The target is the ferric uptake regulation protein.

Target sequence: MTQTATRETALKEAEAACLRRGATLTPLRRQVLELVLDADAPVGAYALLDRLKATRPGAAPPTVYRALDFLLEQGLIHKLERLNAYIGCTDAGHGHAHDHHHPHQFLICRTCGATTEITDHGVAHAIEAAARRAGFALAEATVEIEGTCARCLA

Starting binder sequence: QKFEIKVDDEEYRYFKSLDIDQLIEELEFYKKFLFKFEKDGFYFNDEDREEIKQYIILLYLLIFEKLKKQ

Computed backbone of the complex, before any changes:
């Protein structure tokens, strides 16, 4: 299977998930999601706008930001605050087969910006346990971990 | 017809399908940009601000239409 076929599957699953929640993955929102998923690295809002204008010349910054806001609400993308950039959430990185709510865990290289999503159950458990001890009902958690990637360490 | 508002046909049809509460949510989002000249270091040019105005005007018109039907 090609990367295009994998992307189409992710987009179809995203559309179905939105529909189940009573939300609409409009063509514009779908296109923004596709652009985020096609990027090999986290991508900023204005890079997305520039790419979107190739097929939608009238696109403006609020159009992109509204689409991003929607995609964040649906859990289809994540914003990396340290990079002011967006990255897609894939089924492979979310642990779909285990049917549990998982904090998103990102390793961000300070030197080159390389970003990897990990799924460490020990980290997830520690966050859940800490919230429980504080009497806090955990809804969603994101961990951004800054450091130096293996490439930059060499 | 002399409809001076230039919004993508797909976006127009989407907004038209929304109920009044959903239209208000869209309107409040776009209003945040009405007098903004930059975000995240990116400068909004005159074309960007004009498009923002057109979205806001359309949303007001659609809300008004729904209010008339009540």
């Amino acid at each position: 299977m090609t990367q295009t076929a994998t992307r189409e599957t992710a987009l179809k699953e995203a559309e179905a998930a939105c529909l189940r929640r009573g939300a609409t993955l409009t063509p514009l929102r779908r296109q923004v999601l596709e652009l985020v998923l096609d990027a090999d690295a986290p991508v900023g809002a204005y890079a997305l706008l520039d790419r979107l204008k190739a097929t939608r010349p009238g696109a403006a910054p609020p159009t992109v930001y509204r689409a991003l806001d929607f995609l964040l609400e649906q859990g289809l993308i994540h914003k990396l605050e340290r990079l002011n950039a967006y990255i897609g959430c894939t089924d492979a990185g979310h642990g779909h087969a285990h049917d549990h709510h998982h904090p998103h865990q990102f390793l961000i290289c300070r030197t080159c910006g390389a970003t990897t999503e990990i799924t460490d159950h020990g980290v997830a458990h520690a966050i859940e346990a800490a919230a429980r001890r504080a009497g806090f009902a955990l809804a969603e958690a994101t961990v951004e971990i800054e450091g130096t990637c293996a490439r930059c360490l060499a | 017809q002399k409809f001076e508002i230039k919004v993508d046909d797909e976006e127009y049809r989407y907004f038209k399908s929304l109920d009044i509460d959903q239209l208000i949510e869209e309107l409040e989002f776009y209003k945040k940009f009405l007098f903004k000249f930059e975000k995240d270091g990116f400068y909004f040019n005159d074309e960007d601000r004009e498009e923002i105005k057109q979205y806001i005007i359309l949303l007001y018109l659609l809300i008004f239409e729904k209010l008339k039907k009540q």

Every structure and every verdict on binding here comes from a computed prediction, not a measurement.

How would you classify the effect of the binder mutations p.Glu10Pro, p.Phe29Trp and p.Phe42Leu on affinity: enhancing, neutral or detrimental?

Prediction: Strongly detrimental. In the starting binder, Glu10 forms a salt bridge with target Arg56, Phe29 lies against target Tyr65, Arg66 and Asp69, and Phe42 meets target Tyr46. The variant cannot be placed reliably. Proline removes a charge and may distort the first helix, though this step cannot apportion blame. The starting design remains the incumbent, the best so far, on which each step builds.

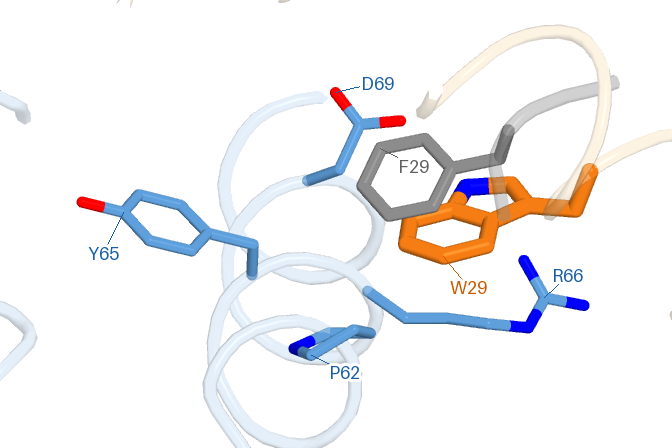
The binder's p.Phe29Trp, with the old side chain gray, the new one orange, and target Pro62, Tyr65, Arg66 and Asp69 blue. Dashes in these pictures mark polar contacts in a single prediction; only those that persist from model to model count as bonds in the text.

If we make p.Asp8Pro, p.Tyr14Asp and p.Phe42Leu, do we lose affinity?

Prediction: Yes, affinity falls, and the incumbent stays. Binder Pro8 gives up a salt bridge to target Arg56. In the first helix, the short Asp14 touches target Thr26 and Pro27 but lacks tyrosine's hydrogen bond to target Arg29. Binder Leu42 picks up contacts with target Pro61 and Tyr65, apparently too little compensation.

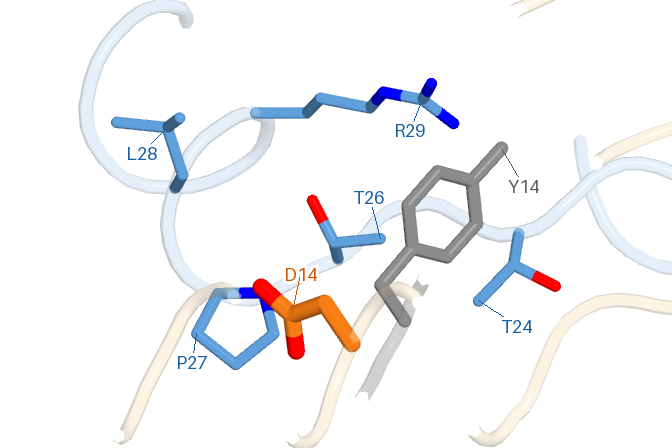
The binder's p.Tyr14Asp beside target Thr24, Thr26, Pro27 and Arg29.

Suppose I introduce p.Phe33Ile and p.Asp40Val. What happens to binding?

Prediction: Binding decreases, so neither is kept. In the binder's second helix, Ile33 still meets target Tyr65 but no longer reaches Pro62. In the following loop, valine cannot make Asp40's hydrogen bonds to target Tyr65 and Asn84. Either the missing ring or the missing polar group could account for the decline.

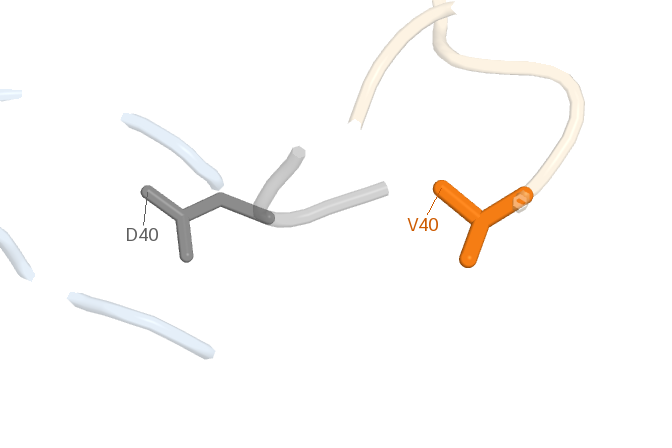
The p.Asp40Val site, with the old binder laid onto the new pose and no target residue near enough to draw.

Are p.Glu11Gln and p.Tyr30Trp together enhancing, neutral or detrimental?

Prediction: Strongly detrimental, and both are discarded. The incumbent rests Glu11 against target Leu28, and Tyr30 against target Pro62 and Arg66. Both substitutions look conservative, yet no credible complex emerges, and the old contacts do not explain so large a loss.

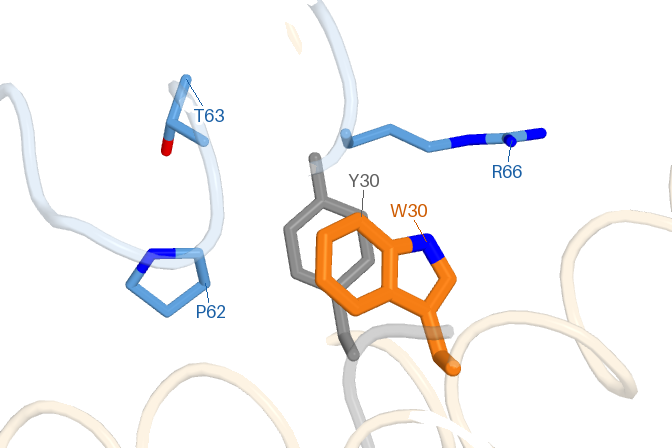
The binder's p.Tyr30Trp near target Pro62, Thr63 and Arg66.

Do we lose affinity with p.Glu11Lys and p.Lys39Arg?

Prediction: Yes, it falls steeply, and the incumbent holds. The variant's position on the target is uncertain. Arginine preserves the charge of binder Lys39, a loop residue lying against target Tyr65, whereas Lys11 reverses a charge beside target Leu28. On this arginine-rich target, the reversal is the likelier culprit.

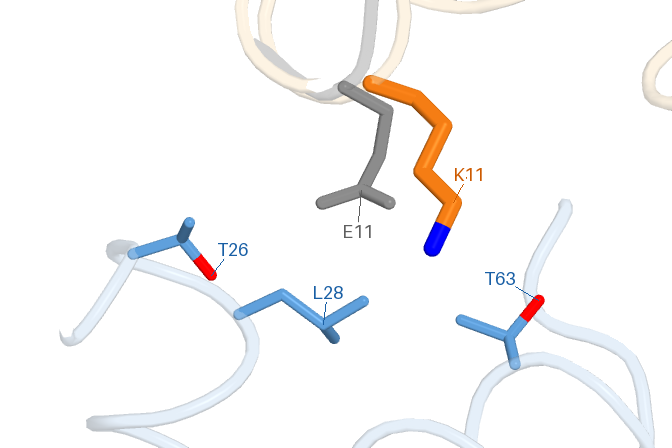
The p.Glu11Lys variant laid onto the earlier pose, with target Thr26, Leu28 and Thr63.

What happens to binding if I introduce p.Glu11Lys, p.Phe29Tyr and p.Asp40Pro?

Prediction: Binding decreases sharply, and nothing carries forward. Without a dependable pose, we must reason from the incumbent. The charge reversal at binder position 11 recurs, and proline removes the side chain that hydrogen-bonds to target Tyr65 and Asn84. Those changes could mask any effect of binder Tyr29.

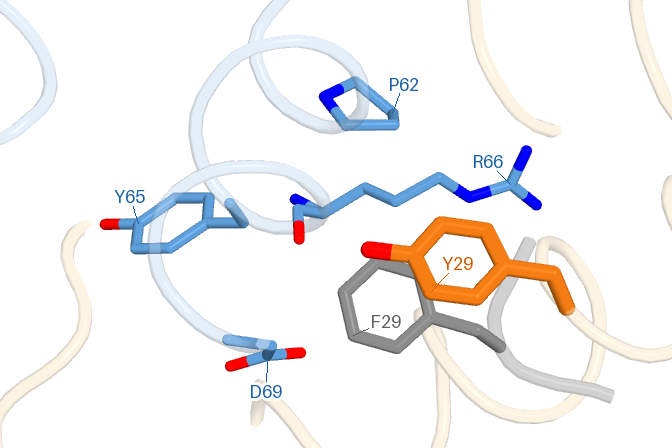
The binder's p.Phe29Tyr among target Pro62, Tyr65, Arg66 and Asp69.

Classify p.Glu10Phe, p.Phe33Val and p.Asp48Gln: enhancing, neutral or detrimental?

Prediction: Strongly detrimental, so we keep the incumbent. The binder loses the acids that pair with target Arg56 and Lys53, at positions 10 and 48 respectively, along with the ring covering target Pro62 and Tyr65. Weakening charge pairing and packing together may be why no clear binding mode appears.

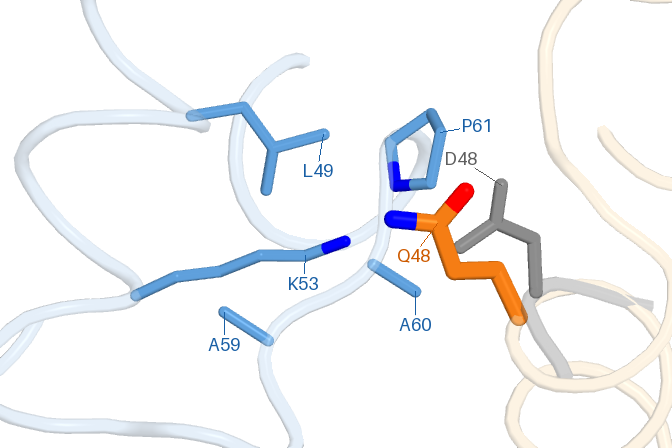
The p.Asp48Gln variant laid onto the earlier pose, near target Leu49, Lys53 and Pro61.

If we make p.Tyr30Asp and p.Phe33Leu, does affinity suffer?

Prediction: Yes, severely, and the pair is dropped. Both original rings project from the binder's second helix onto target Pro62, and aromatic faces generally suit proline well. Removing both, while adding a charge, plausibly spoils that patch, although the variant's structure is too uncertain to confirm it.

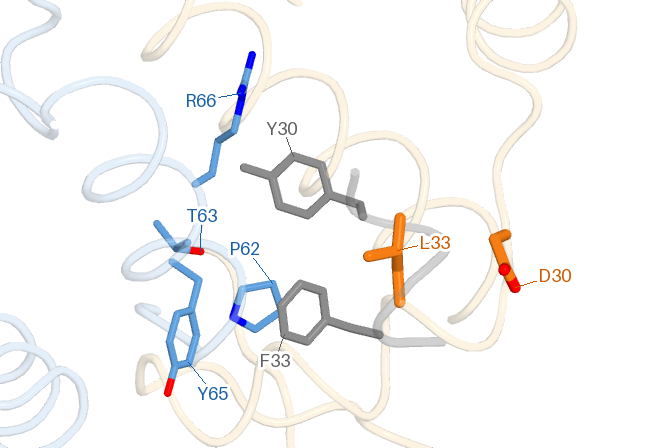
The variant with p.Tyr30Asp and p.Phe33Leu laid onto the earlier pose, with target Pro62, Thr63, Tyr65 and Arg66.

Suppose p.Tyr30Asp comes with p.Phe42His. What happens to binding?

Prediction: Binding decreases greatly, leaving the incumbent in place. Again there is no trustworthy pose. Aspartate is a poor substitute for a ring against target Pro62, and histidine offers target Tyr46 a smaller, more polar partner. Binder Asp30 is the shared suspect in this step and the previous one, but neither isolates it.

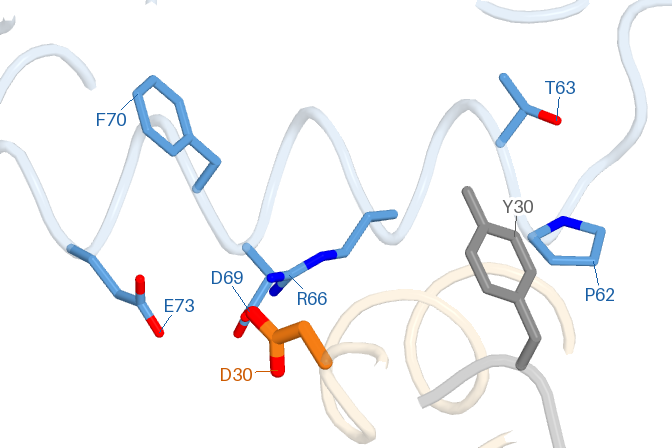
The p.Tyr30Asp variant laid onto the earlier pose, near target Pro62, Arg66, Asp69 and Glu73.

Is the effect of p.Phe29Trp with p.Glu51His enhancing, neutral or detrimental?

Prediction: Enhancing, and this becomes the incumbent. Binder Trp29 retains the packing against target Tyr65, Arg66 and Asp69, and its ring NH donates a hydrogen bond to that aspartate, which phenylalanine cannot do. In the third helix, His51 hydrogen-bonds to target Thr63. Binder Asp40 also gains a salt bridge to target Lys79, while binder Tyr30 slips off target Pro62.

Either mutation may drive the gain. Since Trp29 also appears in the first step, its companions there now look more responsible for that loss.

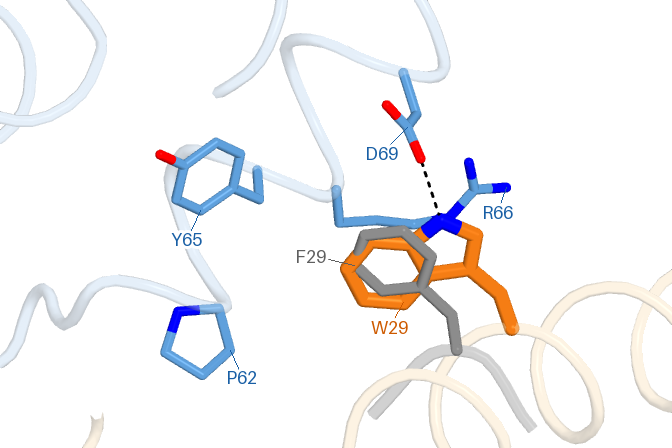
The binder's p.Phe29Trp against target Pro62, Tyr65, Arg66 and Asp69.

If we now make p.Glu10Lys and p.Asp48Glu, do we lose affinity?

Prediction: Yes, a great deal, so both are rejected. Binder Lys10 puts a positive charge beside target Arg56, probably turning attraction into repulsion. Along the same helix, Glu11 leaves target Leu28, and Tyr14 loses its hydrogen bond to target Arg29. A new hydrogen bond from binder Glu48 to target Tyr46 does not rescue the design.

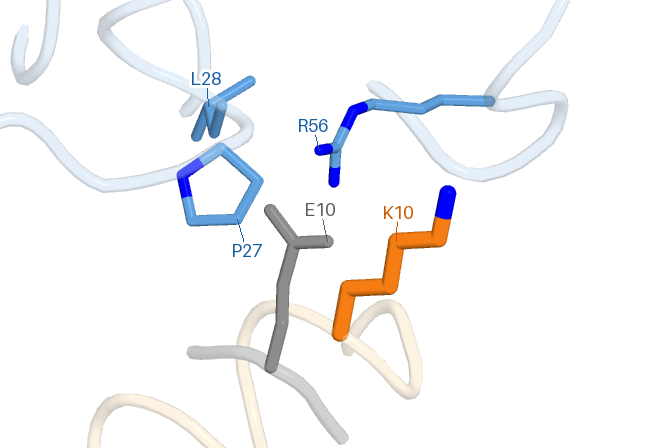
The binder's p.Glu10Lys beside target Pro27, Leu28 and Arg56.

Say I introduce p.Tyr14Asp, p.Tyr30Trp and p.Lys36Ser. How does binding respond?

Prediction: Binding decreases, and the incumbent stands. Binder Trp30 reaches target Pro62, while loop position 36 makes no lasting contact before or after. But binder Asp14 loses target Thr24 and Arg29, and binder His51 loses its hydrogen bond to target Thr63. As in the second step, removing Tyr14 is a plausible cause.

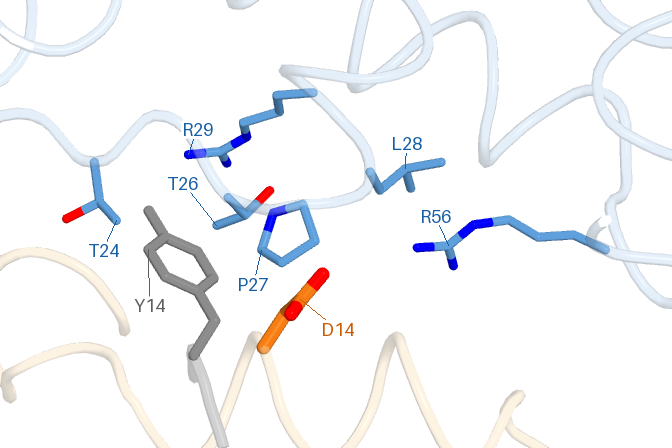
The binder's p.Tyr14Asp with target Thr24, Thr26, Pro27 and Arg29.

How would you classify p.Glu10Asp with p.Glu26Asp: enhancing, neutral or detrimental?

Prediction: Roughly neutral, so the incumbent is unchanged. Both binder acids shorten but keep their charge. Asp10 still pairs with target Arg56, though it loses a hydrogen bond to the backbone of target Leu28. In the second helix, Asp26 holds target Arg66 and releases target Arg29. Charge seems to matter more than reach here.

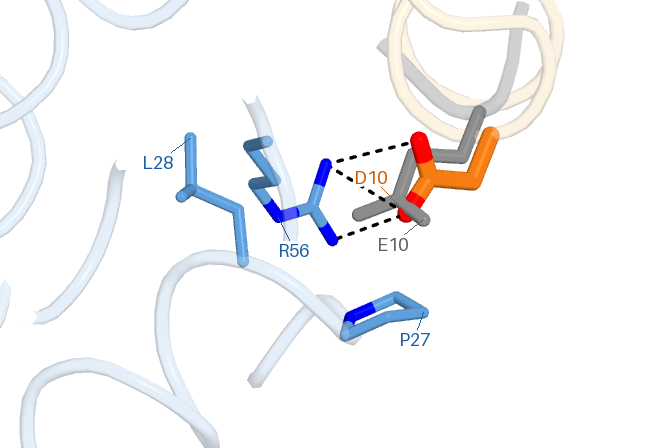
The binder's p.Glu10Asp near target Pro27, Leu28 and Arg56.

Would p.Glu10Gln, p.Glu11Val and p.Trp29Glu cost us affinity?

Prediction: Yes, it drops sharply, and none is retained. The binder finds no convincing placement. Its Gln10 cannot form a salt bridge with target Arg56, Val11 removes another acid, and Glu29 puts a negative charge where tryptophan donates a hydrogen bond to target Asp69. Each could contribute.

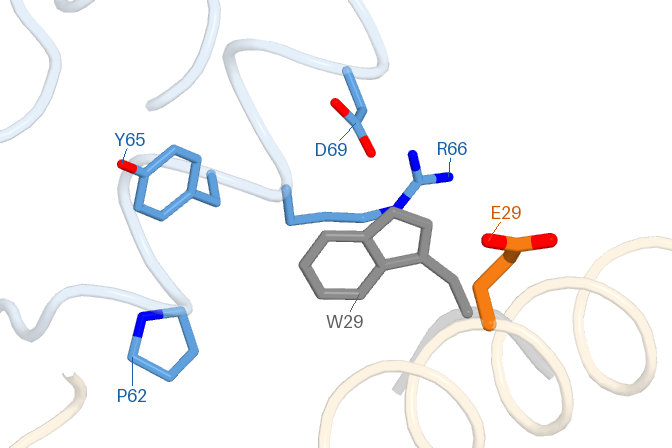
The p.Trp29Glu variant laid onto the earlier pose, with target Pro62, Tyr65, Arg66 and Asp69.

What becomes of binding if I introduce p.Glu10Trp and p.Asp48Tyr?

Prediction: Binding decreases steeply, and we stay with the incumbent. Bulky rings replace the binder acids beside target Arg56 and Pro61, and the modelled complex becomes unreliable. Extra aromatic surface apparently cannot replace the salt bridge at binder position 10, though crowding at position 48 is also possible.

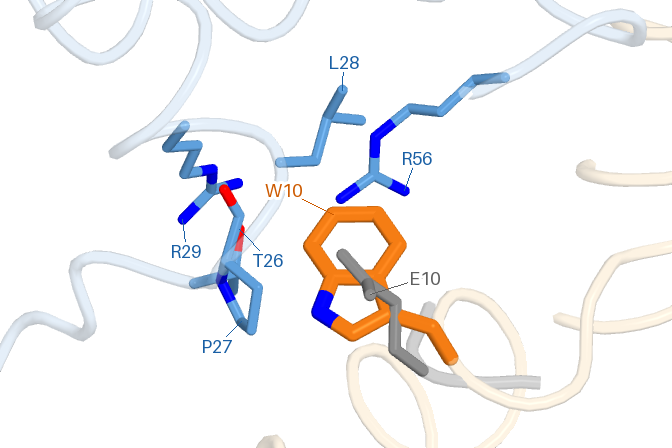
The p.Glu10Trp variant laid onto the earlier pose, near target Pro27, Leu28, Arg29 and Arg56.

Are p.Glu26Lys and p.Phe33Tyr enhancing, neutral or detrimental?

Prediction: Strongly detrimental, and both are set aside. Binder Glu26 bridges target Arg29 and Arg66, so lysine there would probably be repelled. Binder Tyr33 adds a hydroxyl to the ring that meets target Pro62 and Tyr65. That seems the milder change, but there is no settled structure to judge it by.

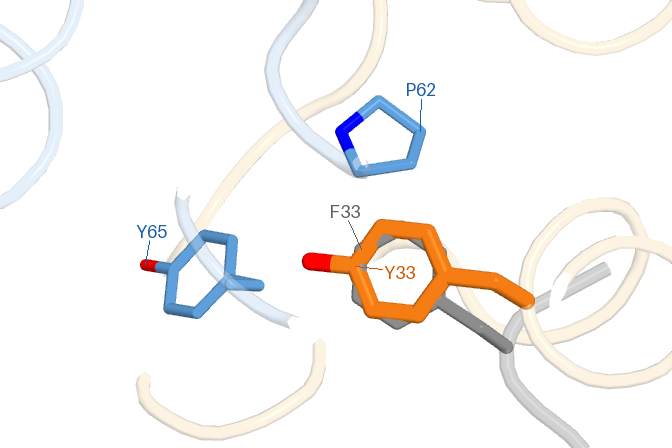
The binder's p.Phe33Tyr beside target Pro62 and Tyr65.

If we combine p.Glu10Asp and p.Tyr30Trp, do we lose affinity?

Prediction: No, we gain it, and both enter the incumbent. Binder Asp10 preserves the salt bridge to target Arg56. The broader ring of binder Trp30 spans target Pro62 and Arg66, where the preceding incumbent's tyrosine reaches only the arginine. That restored packing is a reasonable explanation, though tryptophan is not tested alone. Its earlier losses may reflect the accompanying mutations at binder positions 11 and 14.

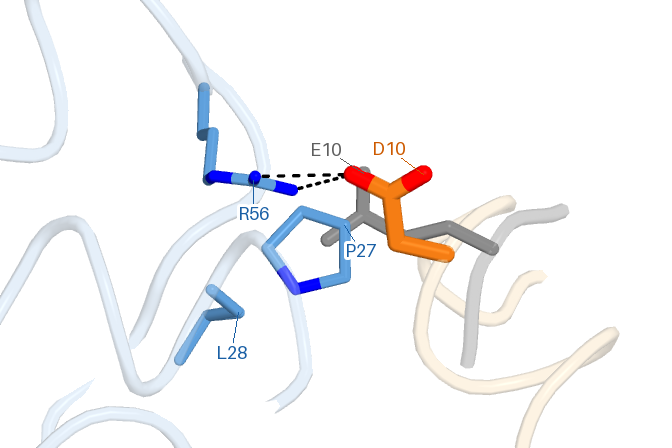
The binder's p.Glu10Asp with target Pro27, Leu28 and Arg56.

Suppose I introduce p.Trp30Ile and p.Lys39Tyr. What happens to binding?

Prediction: Binding stays about level, and neither is adopted. Binder Ile30 only grazes target Pro62. Binder Tyr39 loses contact with target Tyr65 but also removes a positive charge near target Lys79. The binder shifts, bringing its Trp29 onto target Pro62 and its Asp8 onto target Leu28, while its Glu26 parts from target Arg29. Gains and losses may cancel.

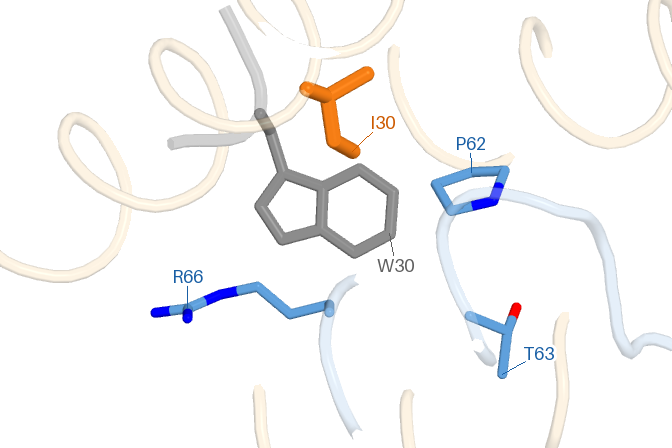
The binder's p.Trp30Ile near target Pro62, Thr63 and Arg66.

Classify p.Gln22Glu, p.Lys31Thr and p.Ile52Thr: enhancing, neutral or detrimental?

Prediction: Enhancing, and all three are kept. Binder positions 22 and 31, in the second helix, have no persistent target contact before or after. In the third helix, Thr52 merely brushes target Pro62, where isoleucine sits against it. These contacts do not explain the gain. Elsewhere, binder Trp29 reaches target Pro62 and binder Phe44 reaches target Tyr65, so the benefit may be indirect, perhaps helped by a more negative overall charge.

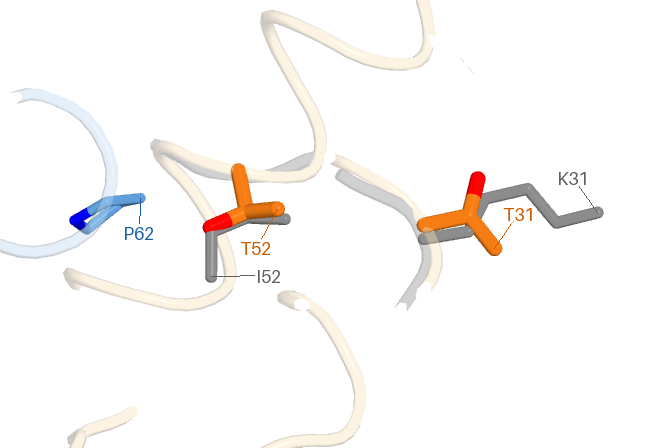
The binder's p.Ile52Thr and p.Lys31Thr, with target Pro62.

This last incumbent is the best design overall, predicted to bind far better than the start, with a confidently modelled interface. It carries p.Glu10Asp, p.Gln22Glu, p.Phe29Trp, p.Tyr30Trp, p.Lys31Thr, p.Glu51His and p.Ile52Thr.

Final binder sequence: QKFEIKVDDDEYRYFKSLDIDELIEELEWWTKFLFKFEKDGFYFNDEDREHTKQYIILLYLLIFEKLKKQ

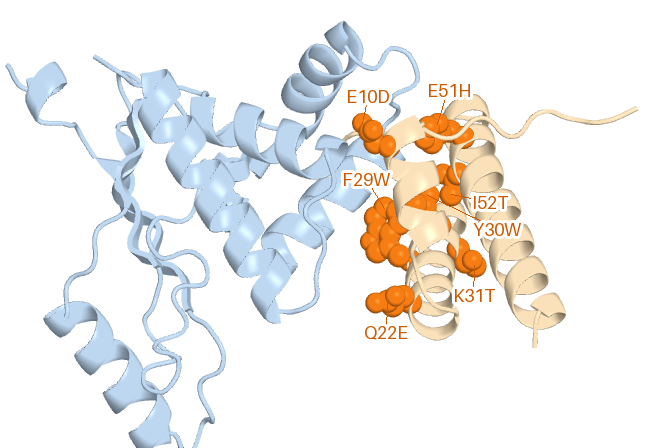
The final complex, with the target pale blue, the binder pale orange and the side chains that differ from the start as orange spheres.

So what does this target want from a binder? Because the mutations come in groups, each preference is an inference. The predictions favor acids facing the target's basic residues: binder Asp8 and either Asp or Glu at position 10 for target Arg56, an acid at 26 for target Arg66, and Asp40 for target Lys79, with a hydrogen bond to target Tyr65.

They also favor aromatic cover over target Pro62, Tyr65 and Arg66, supplied by binder Trp29, Trp30 and Phe33, with Trp29 hydrogen-bonding to target Asp69. Position 30 tolerates isoleucine in one combination. Around this core, the favored binder keeps Glu11 by target Leu28, Tyr14 by target Thr24 and Arg29, Phe42 by target Tyr46, and Phe44 by target Pro61, and adds His51 to hydrogen-bond with target Thr63.

The predictions argue against lysine at binder positions 10, 11 or 26, against removing the acid at 10, 11 or 40, against shrinking Phe33, and against trading the rings at 14, 29 or 30 for acids. Even on this positively charged surface, negative charge appears to be no substitute for packing.